The target is a DUF4143 domain-containing protein from Pseudomonadota, possibly just one domain of it. Its site is a largely hydrophobic patch of strands and loops, bordered by aspartates and the end of the chain.

Target sequence: MEVDFVLESTDRQLIGIEVKAAATVTHDDFRGLKKLQTLTGKRFVSGIVLHDGDQALPFGEGLWAVPFAML

Starting antibody Fv, numbered sequentially along each chain: VH: EVQLVQSGAEVKKPGESLKISCKGSGYTENVYFIGWVRQMPGKGLEWMGVILVVDSATRYSPSFQGQVTISADKSISTAYLQWSSLKASDTAMYYCARRDLKFTKGNLYLLKVVWGKGTTVTVSS VL: QSVLTQPPSASGTPGQRVTISCSGSSSKIIGYGVYWYQQLPGTAPKLFIYRNNQRASGVPDRFSGSKSGTSASLAISGLRSEDEADYYCAAINSSEGSKVFGTGTKVTVL

All complexes here were modeled, so structures and binding outcomes alike are predictions rather than measurements.

Trial 1 was heavy-chain A97->N + G106->L, both in CDR-H3. The alanine had grazed target L71, and the glycine V45, G62 and W64. If tested, the pair should come out level with the starting design, which remained the current lead. N97 settled against L71 and L106 only skimmed W64, apparently adding little.

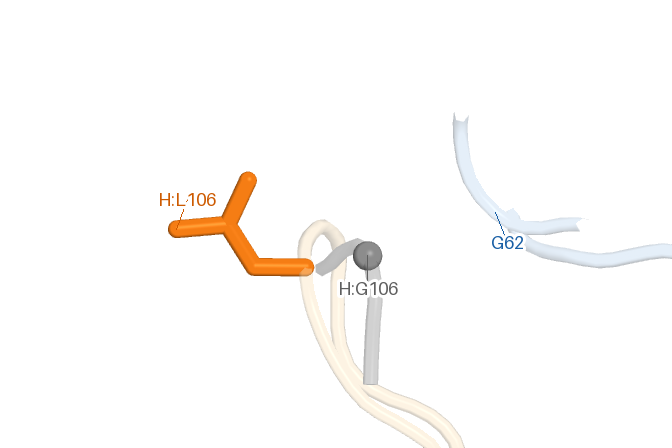
Heavy-chain G106->L near target G62, with the old side chain gray, the new one orange and target residues blue. In every panel, a dashed line is a polar contact in that particular model; some don't hold up in repeat predictions, and the text doesn't count them.

Trial 2 was heavy-chain T104->N, at a CDR-H3 position without lasting target contact. The modeled complex stayed as stable as before. Asparagine found no partner either, which probably explains the tie.

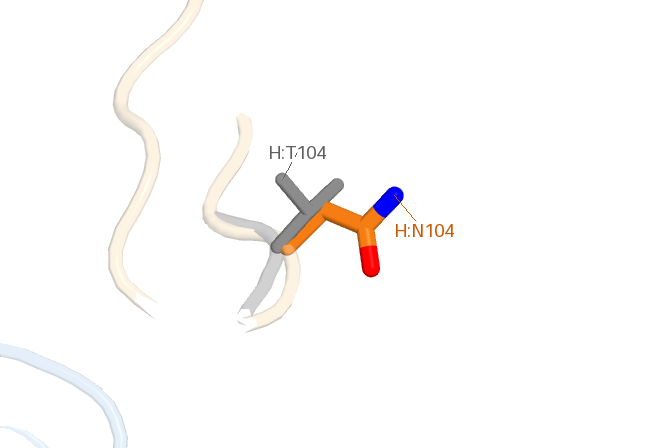
Heavy-chain T104->N, with no target residue near enough to draw.

Trial 3 was heavy-chain L108->T + light-chain S94->F. The leucine had rested on target W64, while the CDR-L3 serine brushed A23, D52 and G53. With these edits, predicted binding weakened sharply. No reliable pose emerged; lost hydrophobic cover on W64 or crowding by phenylalanine could have been responsible.

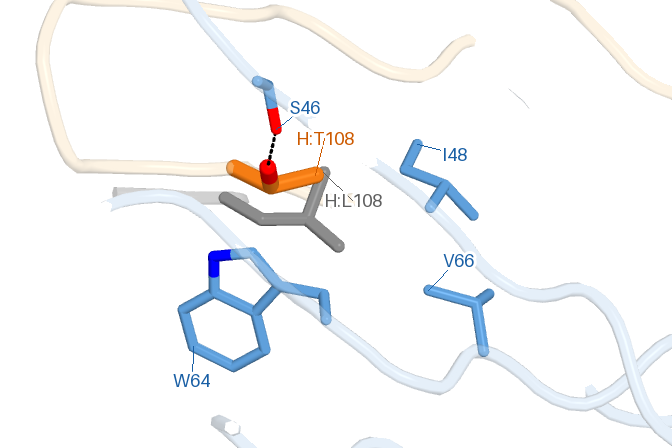
Heavy-chain L108->T beside target S46, I48, W64 and V66.

Trial 4 was light-chain K99->F, replacing a lysine that lay against target L71 and hydrogen-bonded to its backbone. Carrying it, the antibody was predicted to bind more strongly, and it became the current lead. F99 covered both M70 and L71, and heavy-chain W115 also reached L71. An aromatic ring probably suited this greasy tail better than a charge, even without the hydrogen bond.

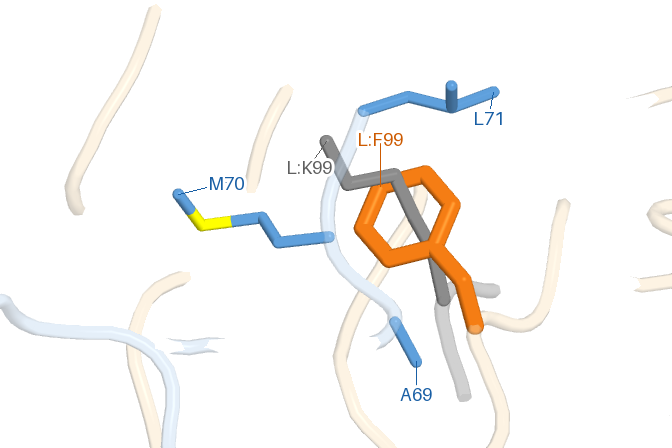
Light-chain K99->F beside target A69, M70 and L71.

Trial 5 was heavy-chain F103->Q + light-chain G97->A. The phenylalanine had sat on target I15, S46 and I48; the glycine just reached D52 and A69. This variant should test far behind the current lead. It could not be placed with confidence. A polar amide against the isoleucines is a plausible cause, though the alanine was never tried alone.

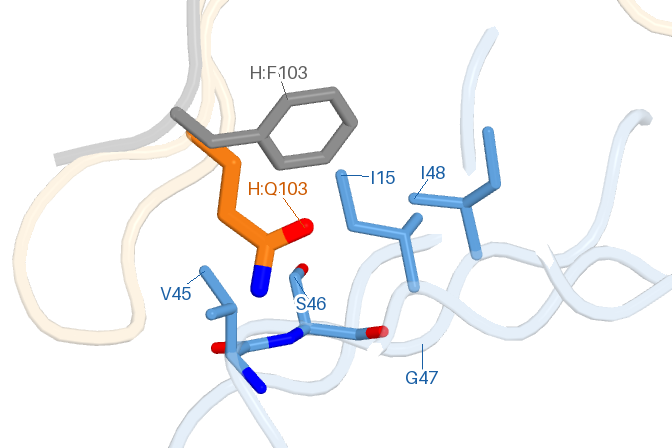
Heavy-chain F103->Q, laid onto the earlier pose, with target I15, V45, S46, G47 and I48.

Trial 6 was heavy-chain L101->V + light-chain S94->G. The leucine had contacted target V66, and the serine skirted A23 and D52. Owing to the pair, the predicted complex weakened greatly. Its pose was uncertain, so shorter reach toward V66 and a floppier CDR-L3 are only guesses.

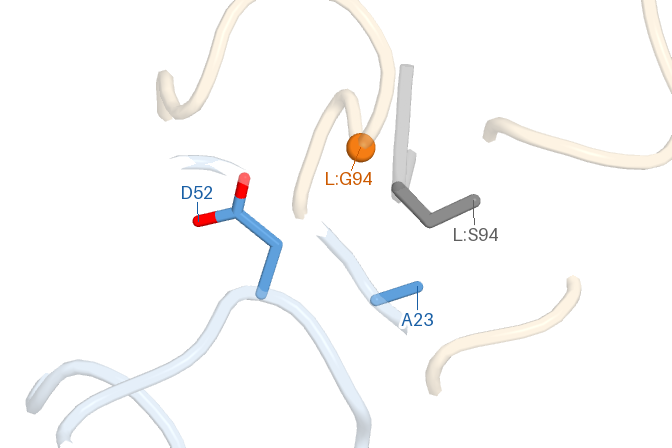
Light-chain S94->G near target A23 and D52.

Trial 7 was heavy-chain V54->M, where CDR-H2 met target F5 and L7. With methionine, computed binding weakened. The partners stayed the same, so the contacts don't explain it, though a flexible side chain may cost more to immobilize than compact valine.

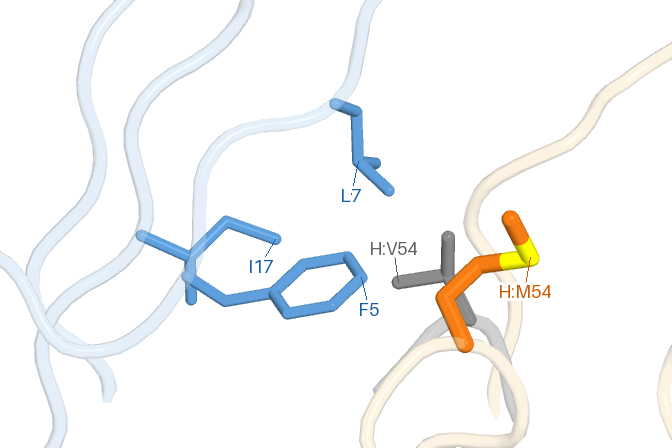
Heavy-chain V54->M beside target F5, L7 and I17.

Trial 8 was heavy-chain D55->I + K105->R. The aspartate had leaned on target F5, and the lysine had no regular partner. Carrying both, the antibody was predicted to be a stronger binder and became the current lead. I55 reached I17 as well as F5, while R105 grazed Q13, K42, F44 and V45. Removing a charge from a hydrophobic surface likely helped, but neither edit was isolated.

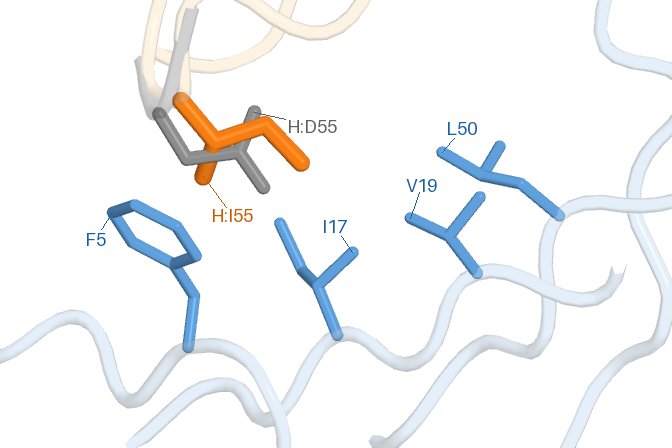
Heavy-chain D55->I with target F5, I17, V19 and L50.

Trial 9 was heavy-chain V31->L + light-chain S94->Y. The CDR-H1 valine had just reached target L7, and the serine A23 and D52 through D54. If tested, this should fall behind the current lead. L31 additionally brushed I15 and I48, while Y94 lay on A23 and G53 and hydrogen-bonded to D54. Those added contacts don't explain the decline; perhaps the bulk carried a cost.

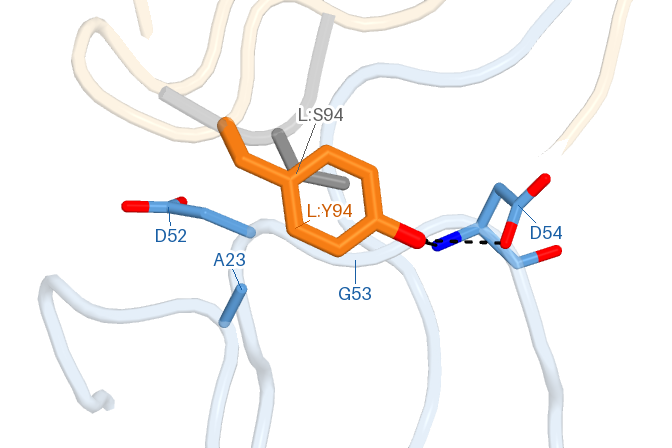
Light-chain S94->Y with target A23, D52, G53 and D54.

Trial 10 was heavy-chain T104->N + G106->Y, whose old residues had skimmed target S46 and W64, respectively. Owing to these edits, the modeled complex strengthened, giving a new current lead. N104 made backbone hydrogen bonds to S46 and W64, and Y106 grazed E61 and W64. Nearby, heavy-chain F103 gained W64 and R105 gained E61. Since asparagine alone had been neutral earlier, the tyrosine or the changed surroundings may have helped seat the loop.

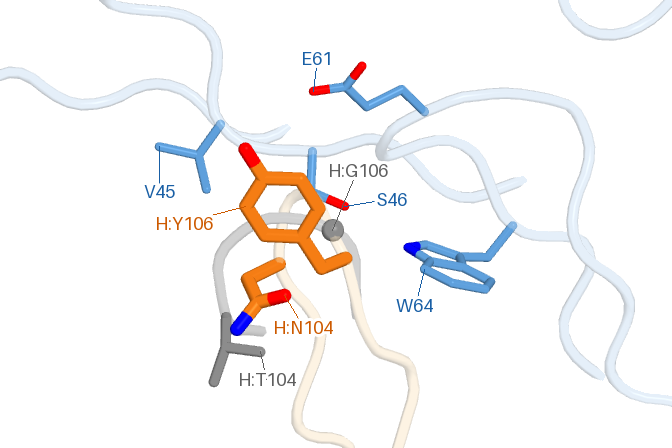
Heavy-chain T104->N + G106->Y with target V45, S46, E61 and W64.

Trial 11 was heavy-chain N104->D + light-chain G97->K. The asparagine had held those backbone bonds, and the glycine lay loosely by target D52 and A69. With this pair, predicted binding weakened. D104 lost the bonds and only brushed V45, while K97 met D52 without a salt bridge. The aspartate may have unseated CDR-H3, although the lysine could have contributed.

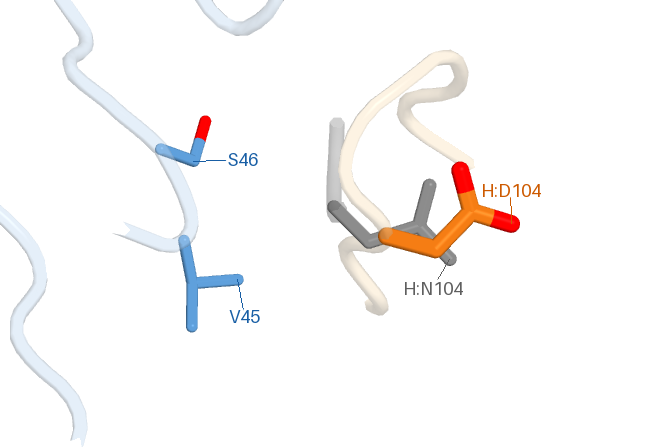
Heavy-chain N104->D near target V45 and S46.

Trial 12 was light-chain I92->V + S94->N. The isoleucine had rested on target G53 and D54, with the serine near A23, D52 and G53. Carrying these, the antibody was expected to bind much like the current lead, which stayed. V92 met D54 and M70, and N94 met A23, so these modest changes apparently preserved the fit.

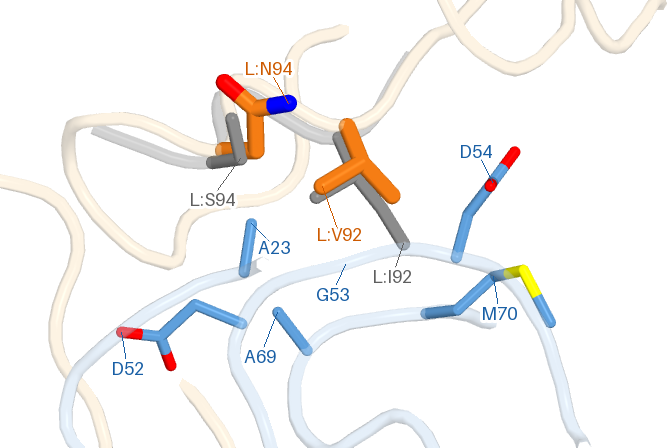
Light-chain I92->V + S94->N with target A23, D52, G53, D54, A69 and M70.

Trial 13 was heavy-chain I55->V + R59->L in CDR-H2. The isoleucine had covered target F5 and I17; the arginine lay on F68 and formed a salt bridge with D52. This variant should test far behind the current lead. V55 traded I17 for L7, and L59 kept F68 but could not pair with D52. The lost bridge is a likely culprit, possibly compounded by looser packing.

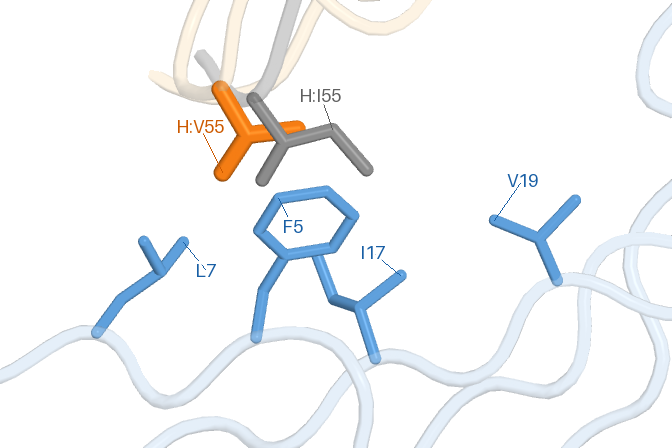
Heavy-chain I55->V with target F5, L7, I17 and V19.

Trial 14 was heavy-chain T58->G, at a position with only glancing contact to target F68. The modeled complex was about as stable as before. Glycine grazed F68 too, suggesting the threonine side chain had contributed little.

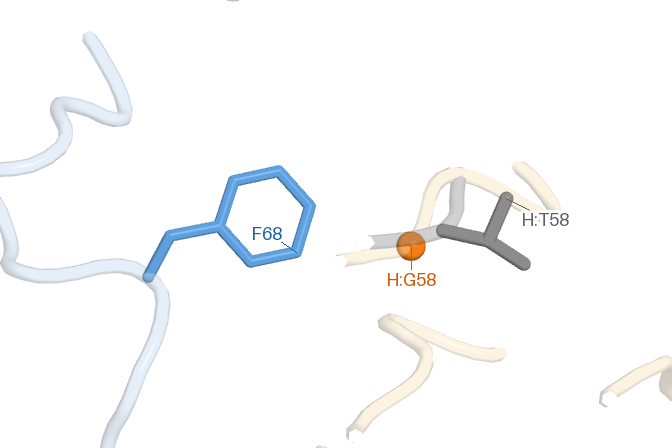
Heavy-chain T58->G near target F68.

Trial 15 was heavy-chain F33->L + R59->P. The CDR-H1 phenylalanine had spanned target L50, F68 and M70, while the arginine engaged D52 and F68. With both edits, predicted binding dropped steeply. Each new residue kept only F68. Losing the salt bridge again coincided with a large decline, though reduced hydrophobic cover or proline's backbone constraints could also have mattered.

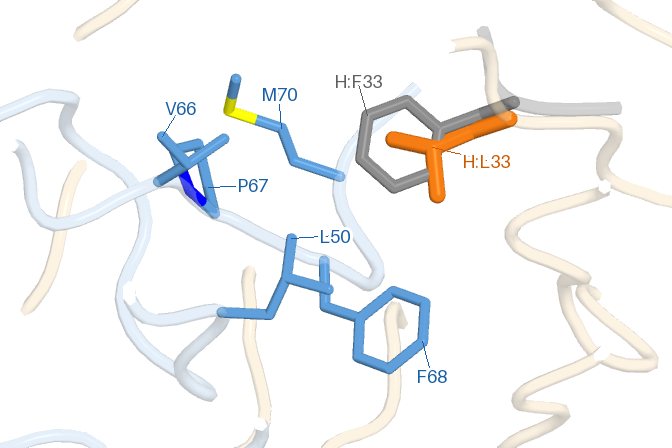
Heavy-chain F33->L with target L50, V66, P67, F68 and M70.

Trial 16 was heavy-chain F103->L, replacing the ring on target I15, S46, I48 and W64. Carrying it, the antibody was predicted to bind about as well as the current lead, which stayed. Leucine kept all but W64, suggesting that a sizable hydrophobic group sufficed without being aromatic.

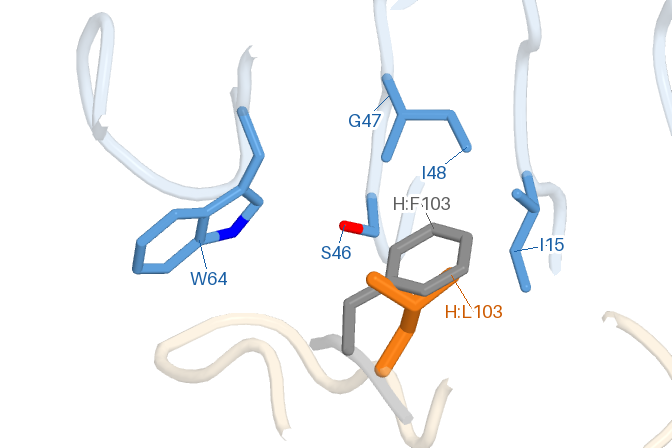
Heavy-chain F103->L with target I15, S46, G47, I48 and W64.

Trial 17 was heavy-chain Y109->R + light-chain S94->A. The CDR-H3 tyrosine had no stable target partner, and the serine brushed A23, D52 and G53. If tested, this pair should come out ahead, so it became the current lead. R109 also lacked a partner and A94 merely grazed A23 and D52, leaving the gain unexplained by their own contacts. An indirect effect is possible, since heavy-chain R105 formed a salt bridge with target E61 in this model.

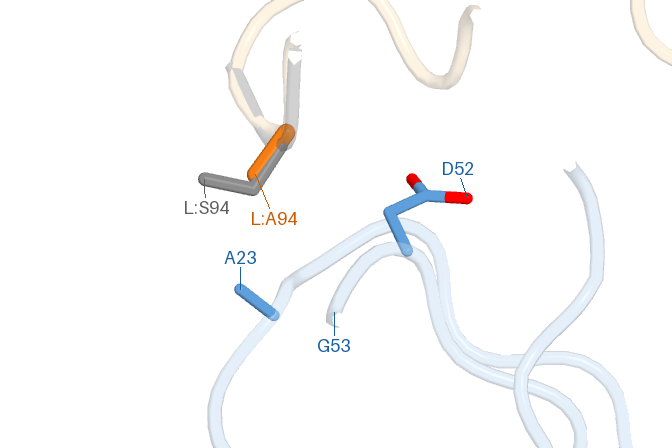
Light-chain S94->A near target A23, D52 and G53.

Trial 18 was heavy-chain L110->R + light-chain I92->A. The leucine had lightly touched target A56, V66 and P67, and the isoleucine sat on D54 and M70. Owing to the pair, the computed complex weakened greatly. R110 only grazed L71, A92 only D52 and M70, and heavy-chain R105 lost its bridge to E61. Adding charge near hydrophobic residues while stripping away packing probably disturbed the interface.

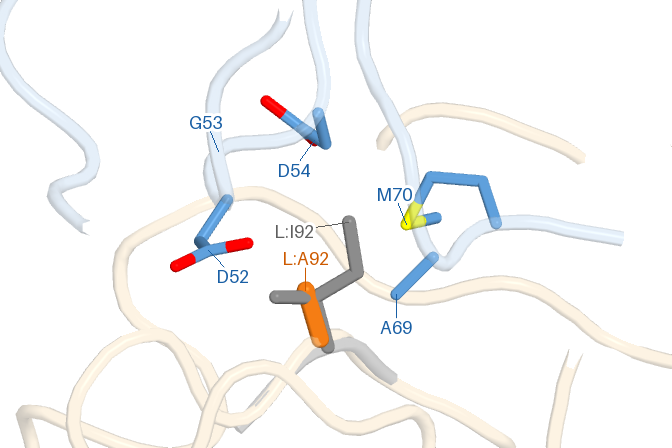
Light-chain I92->A with target D52, G53, D54, A69 and M70.

The best design came from trial 17, with a confidently modeled interface and predicted binding far better than the start. It carried heavy-chain D55->I + T104->N + K105->R + G106->Y + Y109->R and light-chain S94->A + K99->F.

Final sequence: VH: EVQLVQSGAEVKKPGESLKISCKGSGYTENVYFIGWVRQMPGKGLEWMGVILVVISATRYSPSFQGQVTISADKSISTAYLQWSSLKASDTAMYYCARRDLKFNRYNLRLLKVVWGKGTTVTVSS VL: QSVLTQPPSASGTPGQRVTISCSGSSSKIIGYGVYWYQQLPGTAPKLFIYRNNQRASGVPDRFSGSKSGTSASLAISGLRSEDEADYYCAAINASEGSFVFGTGTKVTVL

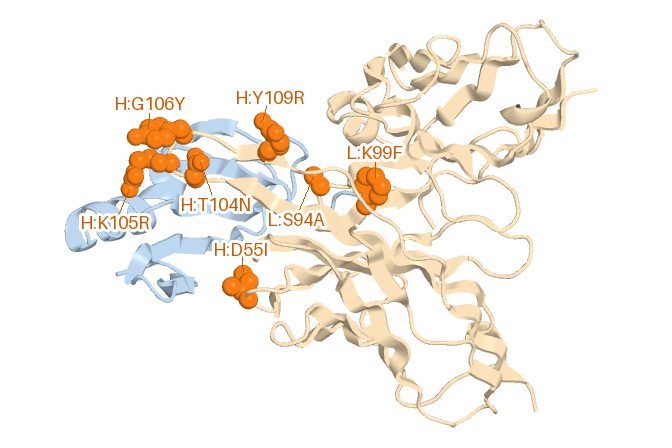
The whole final complex, with the target pale blue, the binder pale orange and side chains differing from the start as orange spheres.

For this target, the predictions favor broad hydrophobic cover with polar anchors at its edges. The clearest single preference was phenylalanine over lysine at light-chain 99, against target M70 and L71. On the heavy chain, they favor valine at 54 by target L7, isoleucine at 55 on F5 and I17, and phenylalanine or leucine at 103 on I15 and I48. Heavy-chain F33 on target L50 and F68, and L101 and L108 around V66 and W64, look worth keeping, as does isoleucine or valine at light-chain 92.

The favored anchors were heavy-chain R59 with target D52, R105 with E61, and the N104 backbone with W64. The predictions argue against losing the D52 bridge, putting polar groups on the hydrophobic patch, or adding bulk at light-chain 94, though those warnings rest on paired edits.